Mutating a minibinder against a bS18 acetyltransferase

Our target is the [ribosomal protein bS18]-alanine N-acetyltransferase from Thermodesulfobacteriota: MTVDDMEEVLSIERDSFPAPWSEGMFLQELYSTMSCNLVAKIEEKEGKKIAGYMNFWIAAGEAHLHNIAVRKDLRRTGVASKLVTEMIRLSCAKGAVWATLEVRRSNEGARNLYEKLGFVVRGIRPLYYSDPREDALIMWACLEECLKKIPHE

Our starting design is a 71-residue minibinder: MIFYFLEYYQQLGPDEAKFGKEAYEKLKTRKYSDETLKEIQELNDAMVANVKMGNFKVARSAVKLIRKLLD

Predicted structure:
Amino acid sequence: MTVDDMEEVLSIERDSFPAPWSEGMFLQELYSTMSCNLVAKIEEKEGKKIAGYMNFWIAAGEAHLHNIAVRKDLRRTGVASKLVTEMIRLSCAKGAVWATLEVRRSNEGARNLYEKLGFVVRGIRPLYYSDPREDALIMWACLEECLKKIPHE
Amino acid sequence: MIFYFLEYYQQLGPDEAKFGKEAYEKLKTRKYSDETLKEIQELNDAMVANVKMGNFKVARSAVKLIRKLLD
């Protein structure tokens, strides 16, 4: 992810979340040394376009997934799975042992994706999300075990 | 400094506010390597920046990581 990606990223962000990240929040992550900021691109008639993106930290032996979104017309096509798989690989390569994330309790599609990749629900934060108000599921994964579930590493 | 942390920890919630006081005592009474102290400072700076921007999810990740480093 670079500053040149911001227009497309912000468009997808606003389309994906009721409380979207600001441009300032994305720029802060781009200049953070602990942050990993990925884009997935797809070939289209007008050249390569952003299909999805993610922002996560690697620090103190842990990967913390903060933001992930996929372009609406490309959801359920495997883009999110590819992004999470790359986070697992990069985090292991940098010596992380664990990954963690939060997901809306109602988001069964995302939960199923994370469970297939080796994440397990370990807790609940009551009414963590505010629009609408909803519990968050706290999920953790052992990154070494996640690598065993990935077909090609 | 730890008392700069307390203001921003309080904005994240009561558990984080309590941790801010615990972190101060640990930093005052325990030995940590220069590398660990540098990591804690970087995470604290990131926590403060994200509280100021209203990105409380990312700020809470920083607190969790500081807690791990102080263990």
């Amino acid at each position: 992810m670079t500053v040149d990606d911001m227009e497309e990223v912000l468009s997808i962000e606003r389309d994906s979340f009721p409380a979207p990240w600001s441009e300032g929040m994305f720029l802060q992550e781009l200049y953070s040394t602990m942050s990993c900021n990925l884009v997935a691109k797809i070939e289209e008639k007008e050249g390569k376009k952003i299909a999805g993106y993610m922002n996560f930290w690697i620090a103190a032996g842990e990967a913390h997934l903060h933001n992930i979104a996929v372009r609406k017309d490309l959801r359920r096509t495997g883009v999110a799975s590819k992004l999470v798989t790359e986070m697992i690989r990069l985090s292991c390569a940098k010596g992380a042992v664990w990954a963690t994330l939060e997901v809306r309790r109602s988001n069964e599609g995302a939960r199923n994706l994370y469970e297939k990749l080796g994440f397990v629900v370990r807790g609940i934060r009551p009414l963590y999300y505010s629009d609408p108000r909803e519990d968050a599921l706290i999920m953790w994964a052992c990154l070494e075990e996640c690598l065993k579930k990935i077909p090609h590493e | 400094m730890i008392f700069y942390f307390l203001e921003y920890y309080q904005q994240l919630g009561p558990d984080e506010a309590k941790f801010g006081k615990e972190a101060y005592e640990k930093l005052k009474t325990r030995k940590y390597s220069d590398e660990t102290l540098k990591e804690i400072q970087e995470l604290n700076d990131a926590m403060v920046a994200n509280v100021k921007m209203g990105n409380f999810k990312v700020a809470r990740s920083a607190v969790k990581l500081i807690r791990k480093l102080l263990d």

Let's look at the site. The target presents a sheet carrying W57, A59, E62, H64, H66 and E102, with W21, M25, Q28 and M34 nearby. The binder meets this surface with its third and fourth helices and the loop between them. Every structure and binding outcome here is a computational prediction, and none comes from an experiment. We compare each trial with the baseline, meaning the best design so far, which at first is the starting design.

Trial 1. We begin with L65M, in the binder's fourth helix, where the leucine rests against the target's W57, A59, E62 and H64. Predicted affinity is essentially unchanged, so we keep the baseline. Methionine holds on to W57, A59 and H64 and trades E62 for A60. A flexible hydrophobic chain of similar size can apparently do the same job.

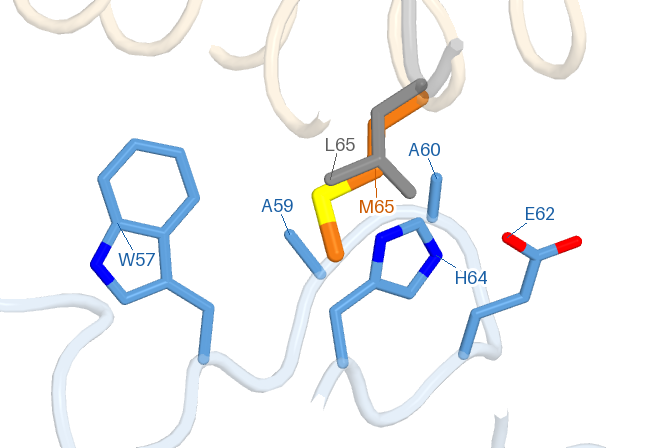
L65M beside the target's W57, A59, A60, E62 and H64, with the old side chain gray, the new one orange and target residues blue. In every panel, a dashed line is a polar contact in that particular model; the description keeps to bonds found in a majority of the models.

Trial 2. A46I changes an alanine in the third helix that touches the target's W57. Predicted affinity decreases. Isoleucine still touches the tryptophan, but the binder's L43 no longer does, and the binder's K57 loses its hydrogen bond to the backbone of target H66. The extra bulk probably nudges the binder out of its seat, despite new polar contacts elsewhere.

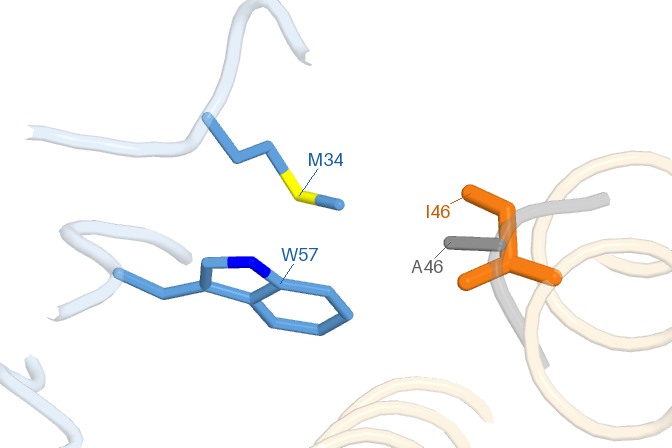
A46I with the target's M34 and W57.

Trial 3. Farther along that helix we try M53W. The methionine lies against G24, M25 and Q28 on a target helix. Here we see a decrease in predicted affinity. Tryptophan gains a hydrogen bond to Q28 but gives up M25, and the binder's L65 slips off target W57. The large, rigid ring seems to fit this surface poorly.

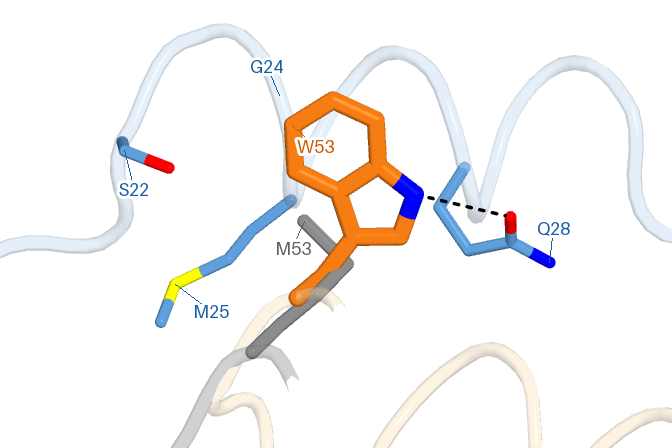
M53W with the target's S22, G24, M25 and Q28.

Trial 4. R60K alters a fourth-helix arginine that sits near another positive charge, the target's R125. Predicted affinity stays about level, and the mutation is set aside. Lysine makes no lasting contact with the target, so any relief from repulsion seems to be worth little.

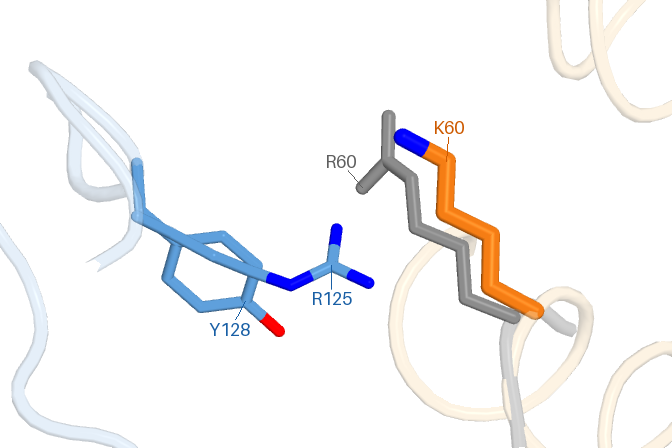
R60K with the target's R125 and Y128.

Trial 5. Now the reverse exchange, K57R, also in the fourth helix. This lysine touches the target's H66, hydrogen-bonds to its backbone and forms a salt bridge with E102. There is no real change in predicted affinity, and lysine stays. Arginine preserves the hydrogen bond and salt bridge and also bonds to the backbone of E102. Either long, positive side chain appears to serve.

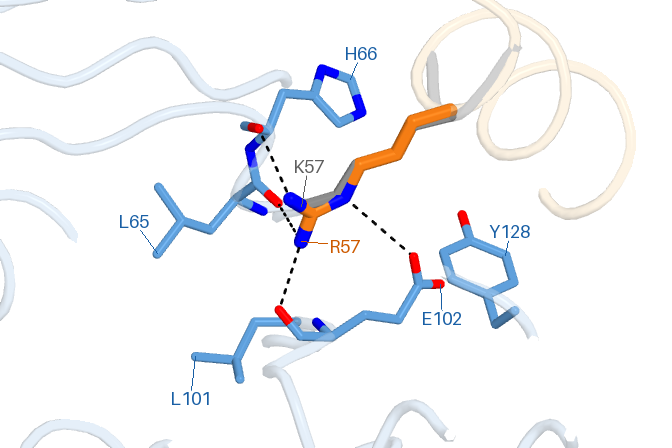
K57R with the target's H66, E102 and Y128.

Trial 6. E42D/N55H/L65F changes three parts of the binder. In the third helix E42 grazes the target's M34, in the loop N55 touches W21 and M25, and L65 lies on the patch around W57. Predicted affinity decreases sharply. No reliable bound arrangement emerges, so we have no new contacts to read. Phenylalanine may crowd the leucine's space, but we cannot separate its effect from the other two.

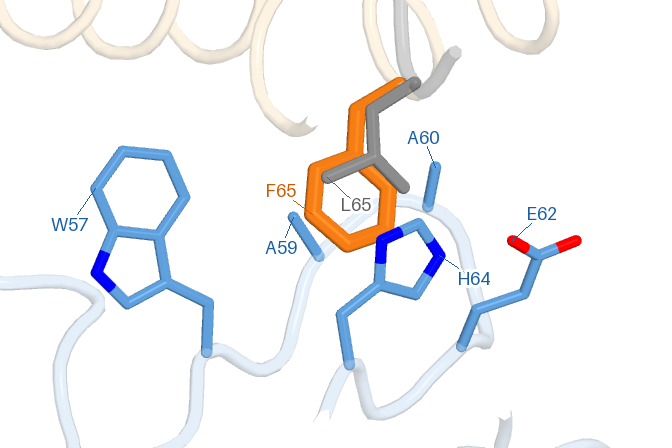
L65F with the target's W57, A59, A60, E62 and H64.

Trial 7. L65S puts a small polar residue where leucine covers the target's W57, A59, E62 and H64. The result is a decrease in predicted affinity. Serine only brushes the patch, and the binder also loses the salt bridge from K57 to target E102 and the hydrogen bond from S61 to target H64. Since methionine is tolerated here, the likely problem is lost hydrophobic packing.

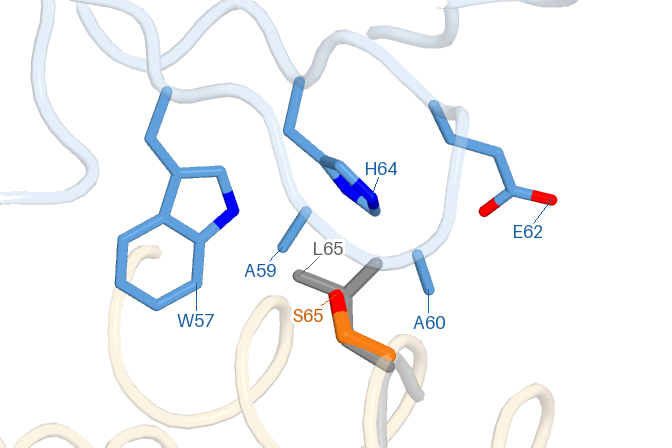
L65S with the target's W57, A59, A60, E62 and H64.

Trial 8. Next is M53F/L65Y/K68N. M53 lies on the target's G24, M25 and Q28, and L65 on the W57 patch. K68, late in the fourth helix, forms a salt bridge with target E62 and a hydrogen bond to the backbone of A60. Predicted affinity decreases steeply, and the binder has no dependable placement. Two aromatic rings replace more pliable chains while a charge disappears, and any of these changes could contribute.

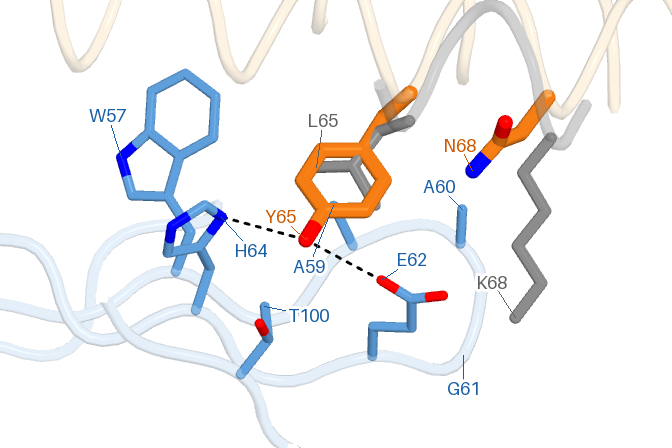
L65Y/K68N with the target's W57, A59, A60, E62 and H64.

Trial 9. K68M changes that lysine alone, the partner of the target's E62 and A60. Predicted affinity decreases. Methionine still lies against E62 but forms neither the salt bridge nor the hydrogen bond, and the binder's L43 loses target W57. The chains are similar in length, which suggests that the charged tip is what matters.

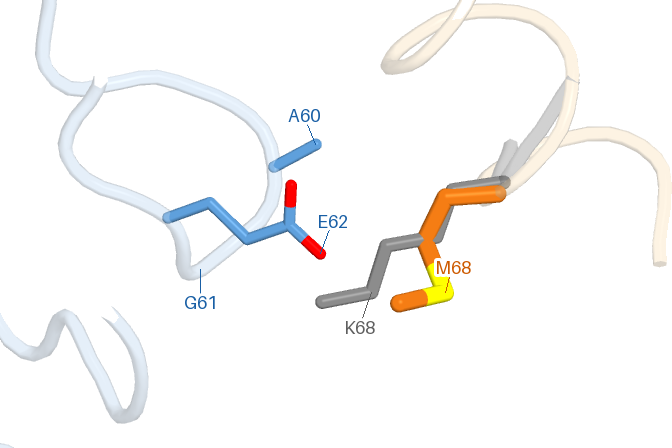
K68M with the target's A60, G61 and E62.

Trial 10. V58A/R60F/L65I lies entirely in the fourth helix. V58 touches the target's W21, W57 and H66, R60 is near R125, and L65 covers W57 and its neighbors. Together these mutations decrease predicted affinity. Phenylalanine finds R125 and Y128, but alanine loses W21 and isoleucine loses W57 and E62. The binder's L43 and A46 also leave target W57. Thinner packing around the tryptophans plausibly outweighs the gain, though no single mutation can be blamed.

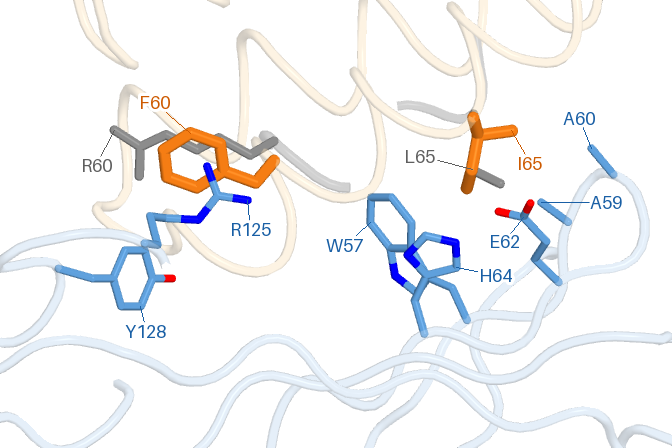
R60F/L65I with the target's W57, A59, H64, R125 and Y128.

Trial 11. In A49G/N55L/L65M, the third-helix alanine just reaches the target's Q28, the loop asparagine touches W21 and M25, and the leucine sits on the W57 patch. We get a large decrease in predicted affinity, with no trustworthy model of the complex. L65M is neutral by itself, so suspicion falls on the other mutations or the combination. Glycine can destabilize a helix, and leucine might not suit the loop.

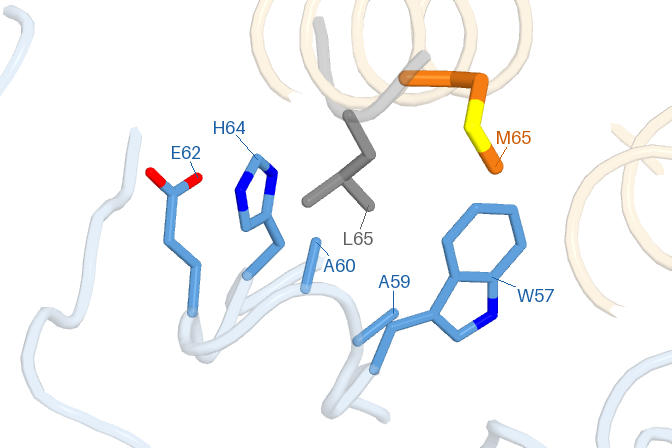
L65M, with the variant superimposed on the earlier design's pose, beside the target's W57, A59, A60, E62 and H64.

Trial 12. V58I adds one carbon to the valine nestled among the target's W21, W57 and H66. Predicted affinity decreases dramatically. Isoleucine touches the same residues, but its neighbors suffer: the binder's K57 stops packing against target H66, and S61 loses both its hydrogen bond to H66 and its contact with target W57. I read this as a snug pocket, where even a little more volume displaces the helix.

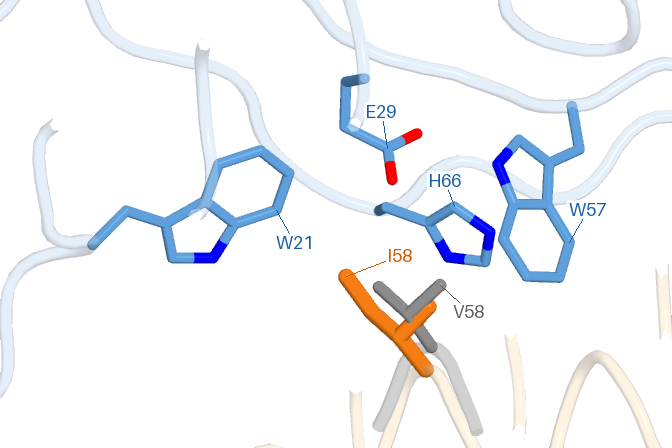
V58I with the target's W21, E29, W57 and H66.

Trial 13. N55M replaces the loop asparagine that rests on the target's W21 and M25. Predicted affinity holds roughly steady, so the baseline stands. Methionine keeps those contacts and reaches E29. Elsewhere, gains and losses may cancel: the binder's E16 pairs with target R125, for instance, while its K57 loses the salt bridge to E102.

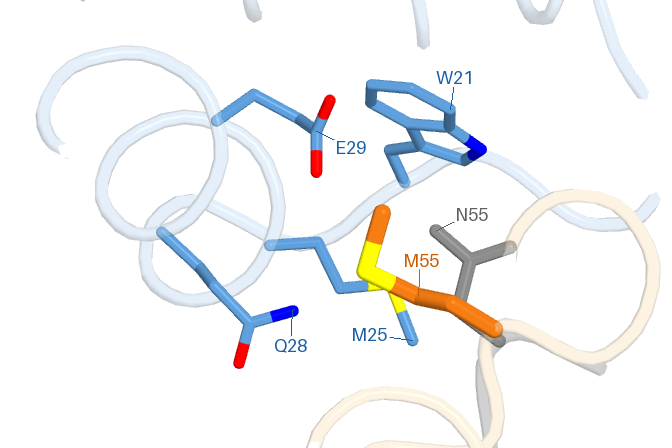
N55M with the target's W21, M25, Q28 and E29.

Trial 14. M53L returns to the methionine on the target's G24, M25 and Q28. Predicted affinity increases, and this becomes our baseline. Leucine touches the same residues, so the contacts alone do not explain the gain. It may cover the surface with less flexibility to lose than methionine, while avoiding the bulk of tryptophan.

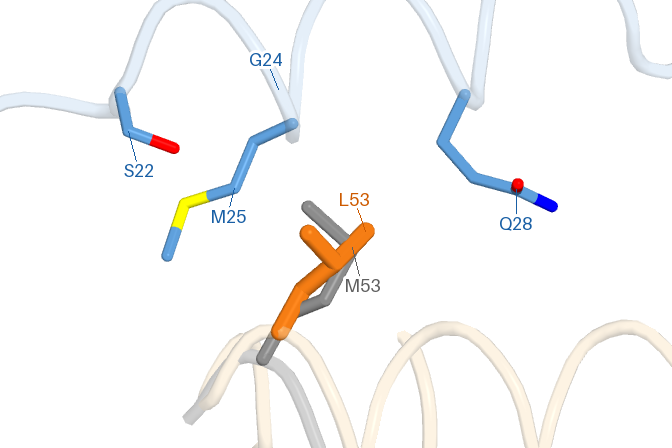
M53L with the target's S22, G24, M25 and Q28.

Trial 15. On that baseline we try N55S/K57N/S61Q. N55 touches the target's W21 and M25, and K57 bonds to H66 and E102. S61, in the fourth helix, sits against target W57 and hydrogen-bonds to H64 and H66. The decrease in predicted affinity is large. The new serine loses W21, asparagine trades the lysine's partners for Y128, and glutamine keeps the hydrogen bond to H64 but not to H66. The binder's V58 also leaves target W21. Disruption of the polar network is a likely cause, though we cannot apportion it.

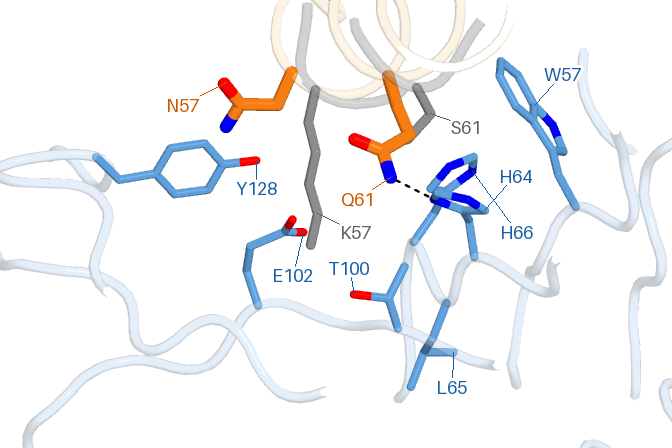
K57N/S61Q with the target's W57, H64, H66, E102 and Y128.

Trial 16. Consider E39Q/M47L/K64M. In this baseline's third helix, E39 hydrogen-bonds to the backbone of target A60, and M47 has no regular target partner. In the fourth, K64 forms a salt bridge with E102 but lies near the positive R125. We see an increase in predicted affinity and carry all three mutations forward. Neither Q39 nor L47 holds a contact with the target, while M64 settles against its H64 and W140. Trading a mixed electrostatic environment for packing on rings is an attractive explanation, but K64M is not tested alone.

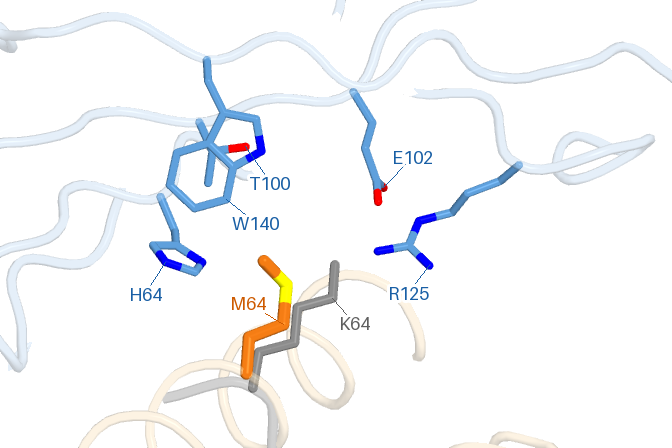
K64M with the target's H64, T100, E102, R125 and W140.

Trial 17. F19Q changes a second-helix phenylalanine that makes no lasting contact with the target. Predicted affinity is much the same, and we keep phenylalanine. Glutamine finds no partner either, consistent with a position outside the interface.

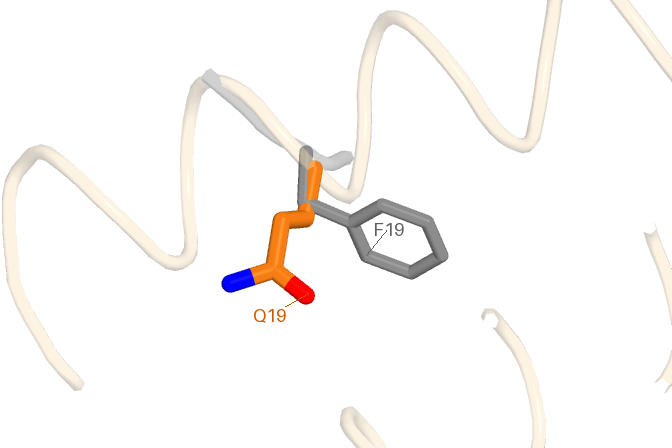
F19Q, with no target residue near enough to draw.

Trial 18. I40V shortens a third-helix isoleucine that has no steady partner on the target. The mutation leaves predicted affinity about where it is and is not adopted. Valine also stays clear of the target, and the binder seems to accommodate the smaller chain.

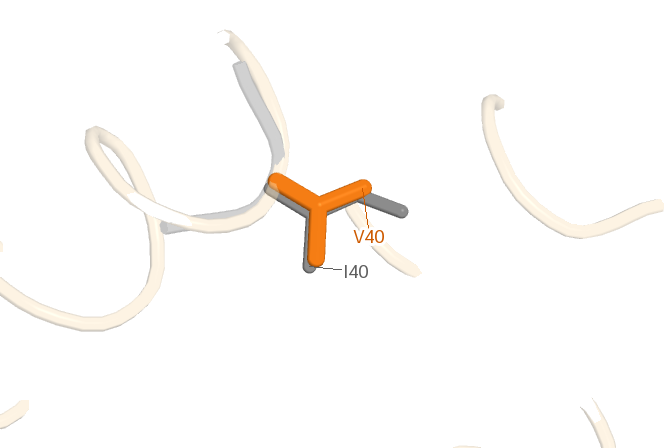
I40V, with no target residue within drawing range.

Our best design is therefore the baseline from trial 16, carrying E39Q/M47L/M53L/K64M. Its interface is modelled with confidence, and its predicted affinity is far above that of the starting design.

Its sequence is: MIFYFLEYYQQLGPDEAKFGKEAYEKLKTRKYSDETLKQIQELNDALVANVKLGNFKVARSAVMLIRKLLD

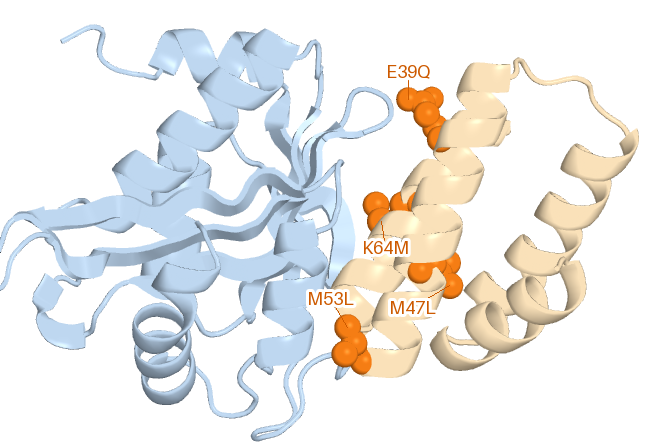
The final complex, with the target pale blue, the binder pale orange and side chains that differ from the start shown as orange spheres.

So what does this target want? The predictions favor close, carefully sized packing around its W57, supplied by the binder's L43, A46, V58, S61, A62 and L65. Alanine is preferred to isoleucine at binder position 46, and valine strongly so at 58. Position 65 suits leucine or methionine, while serine falls short, and aromatic rings there appear only in combinations that fare very poorly. At 53, leucine is favored over methionine, and methionine over tryptophan. Loop position 55 accepts asparagine or methionine against the target's W21 and M25.

The predictions also favor keeping the fourth helix's polar anchors: lysine or arginine at 57 for the target's H66 and E102, and lysine at 68 for its E62 and A60. Serine at 61, between the target's histidines, and methionine at 64, against its H64 and W140, look well suited, although that evidence comes from combined mutations. Above all, avoid extra bulk at binder positions 46, 53 and 58, the loss of hydrophobic cover at 65, and the loss of charge at 68.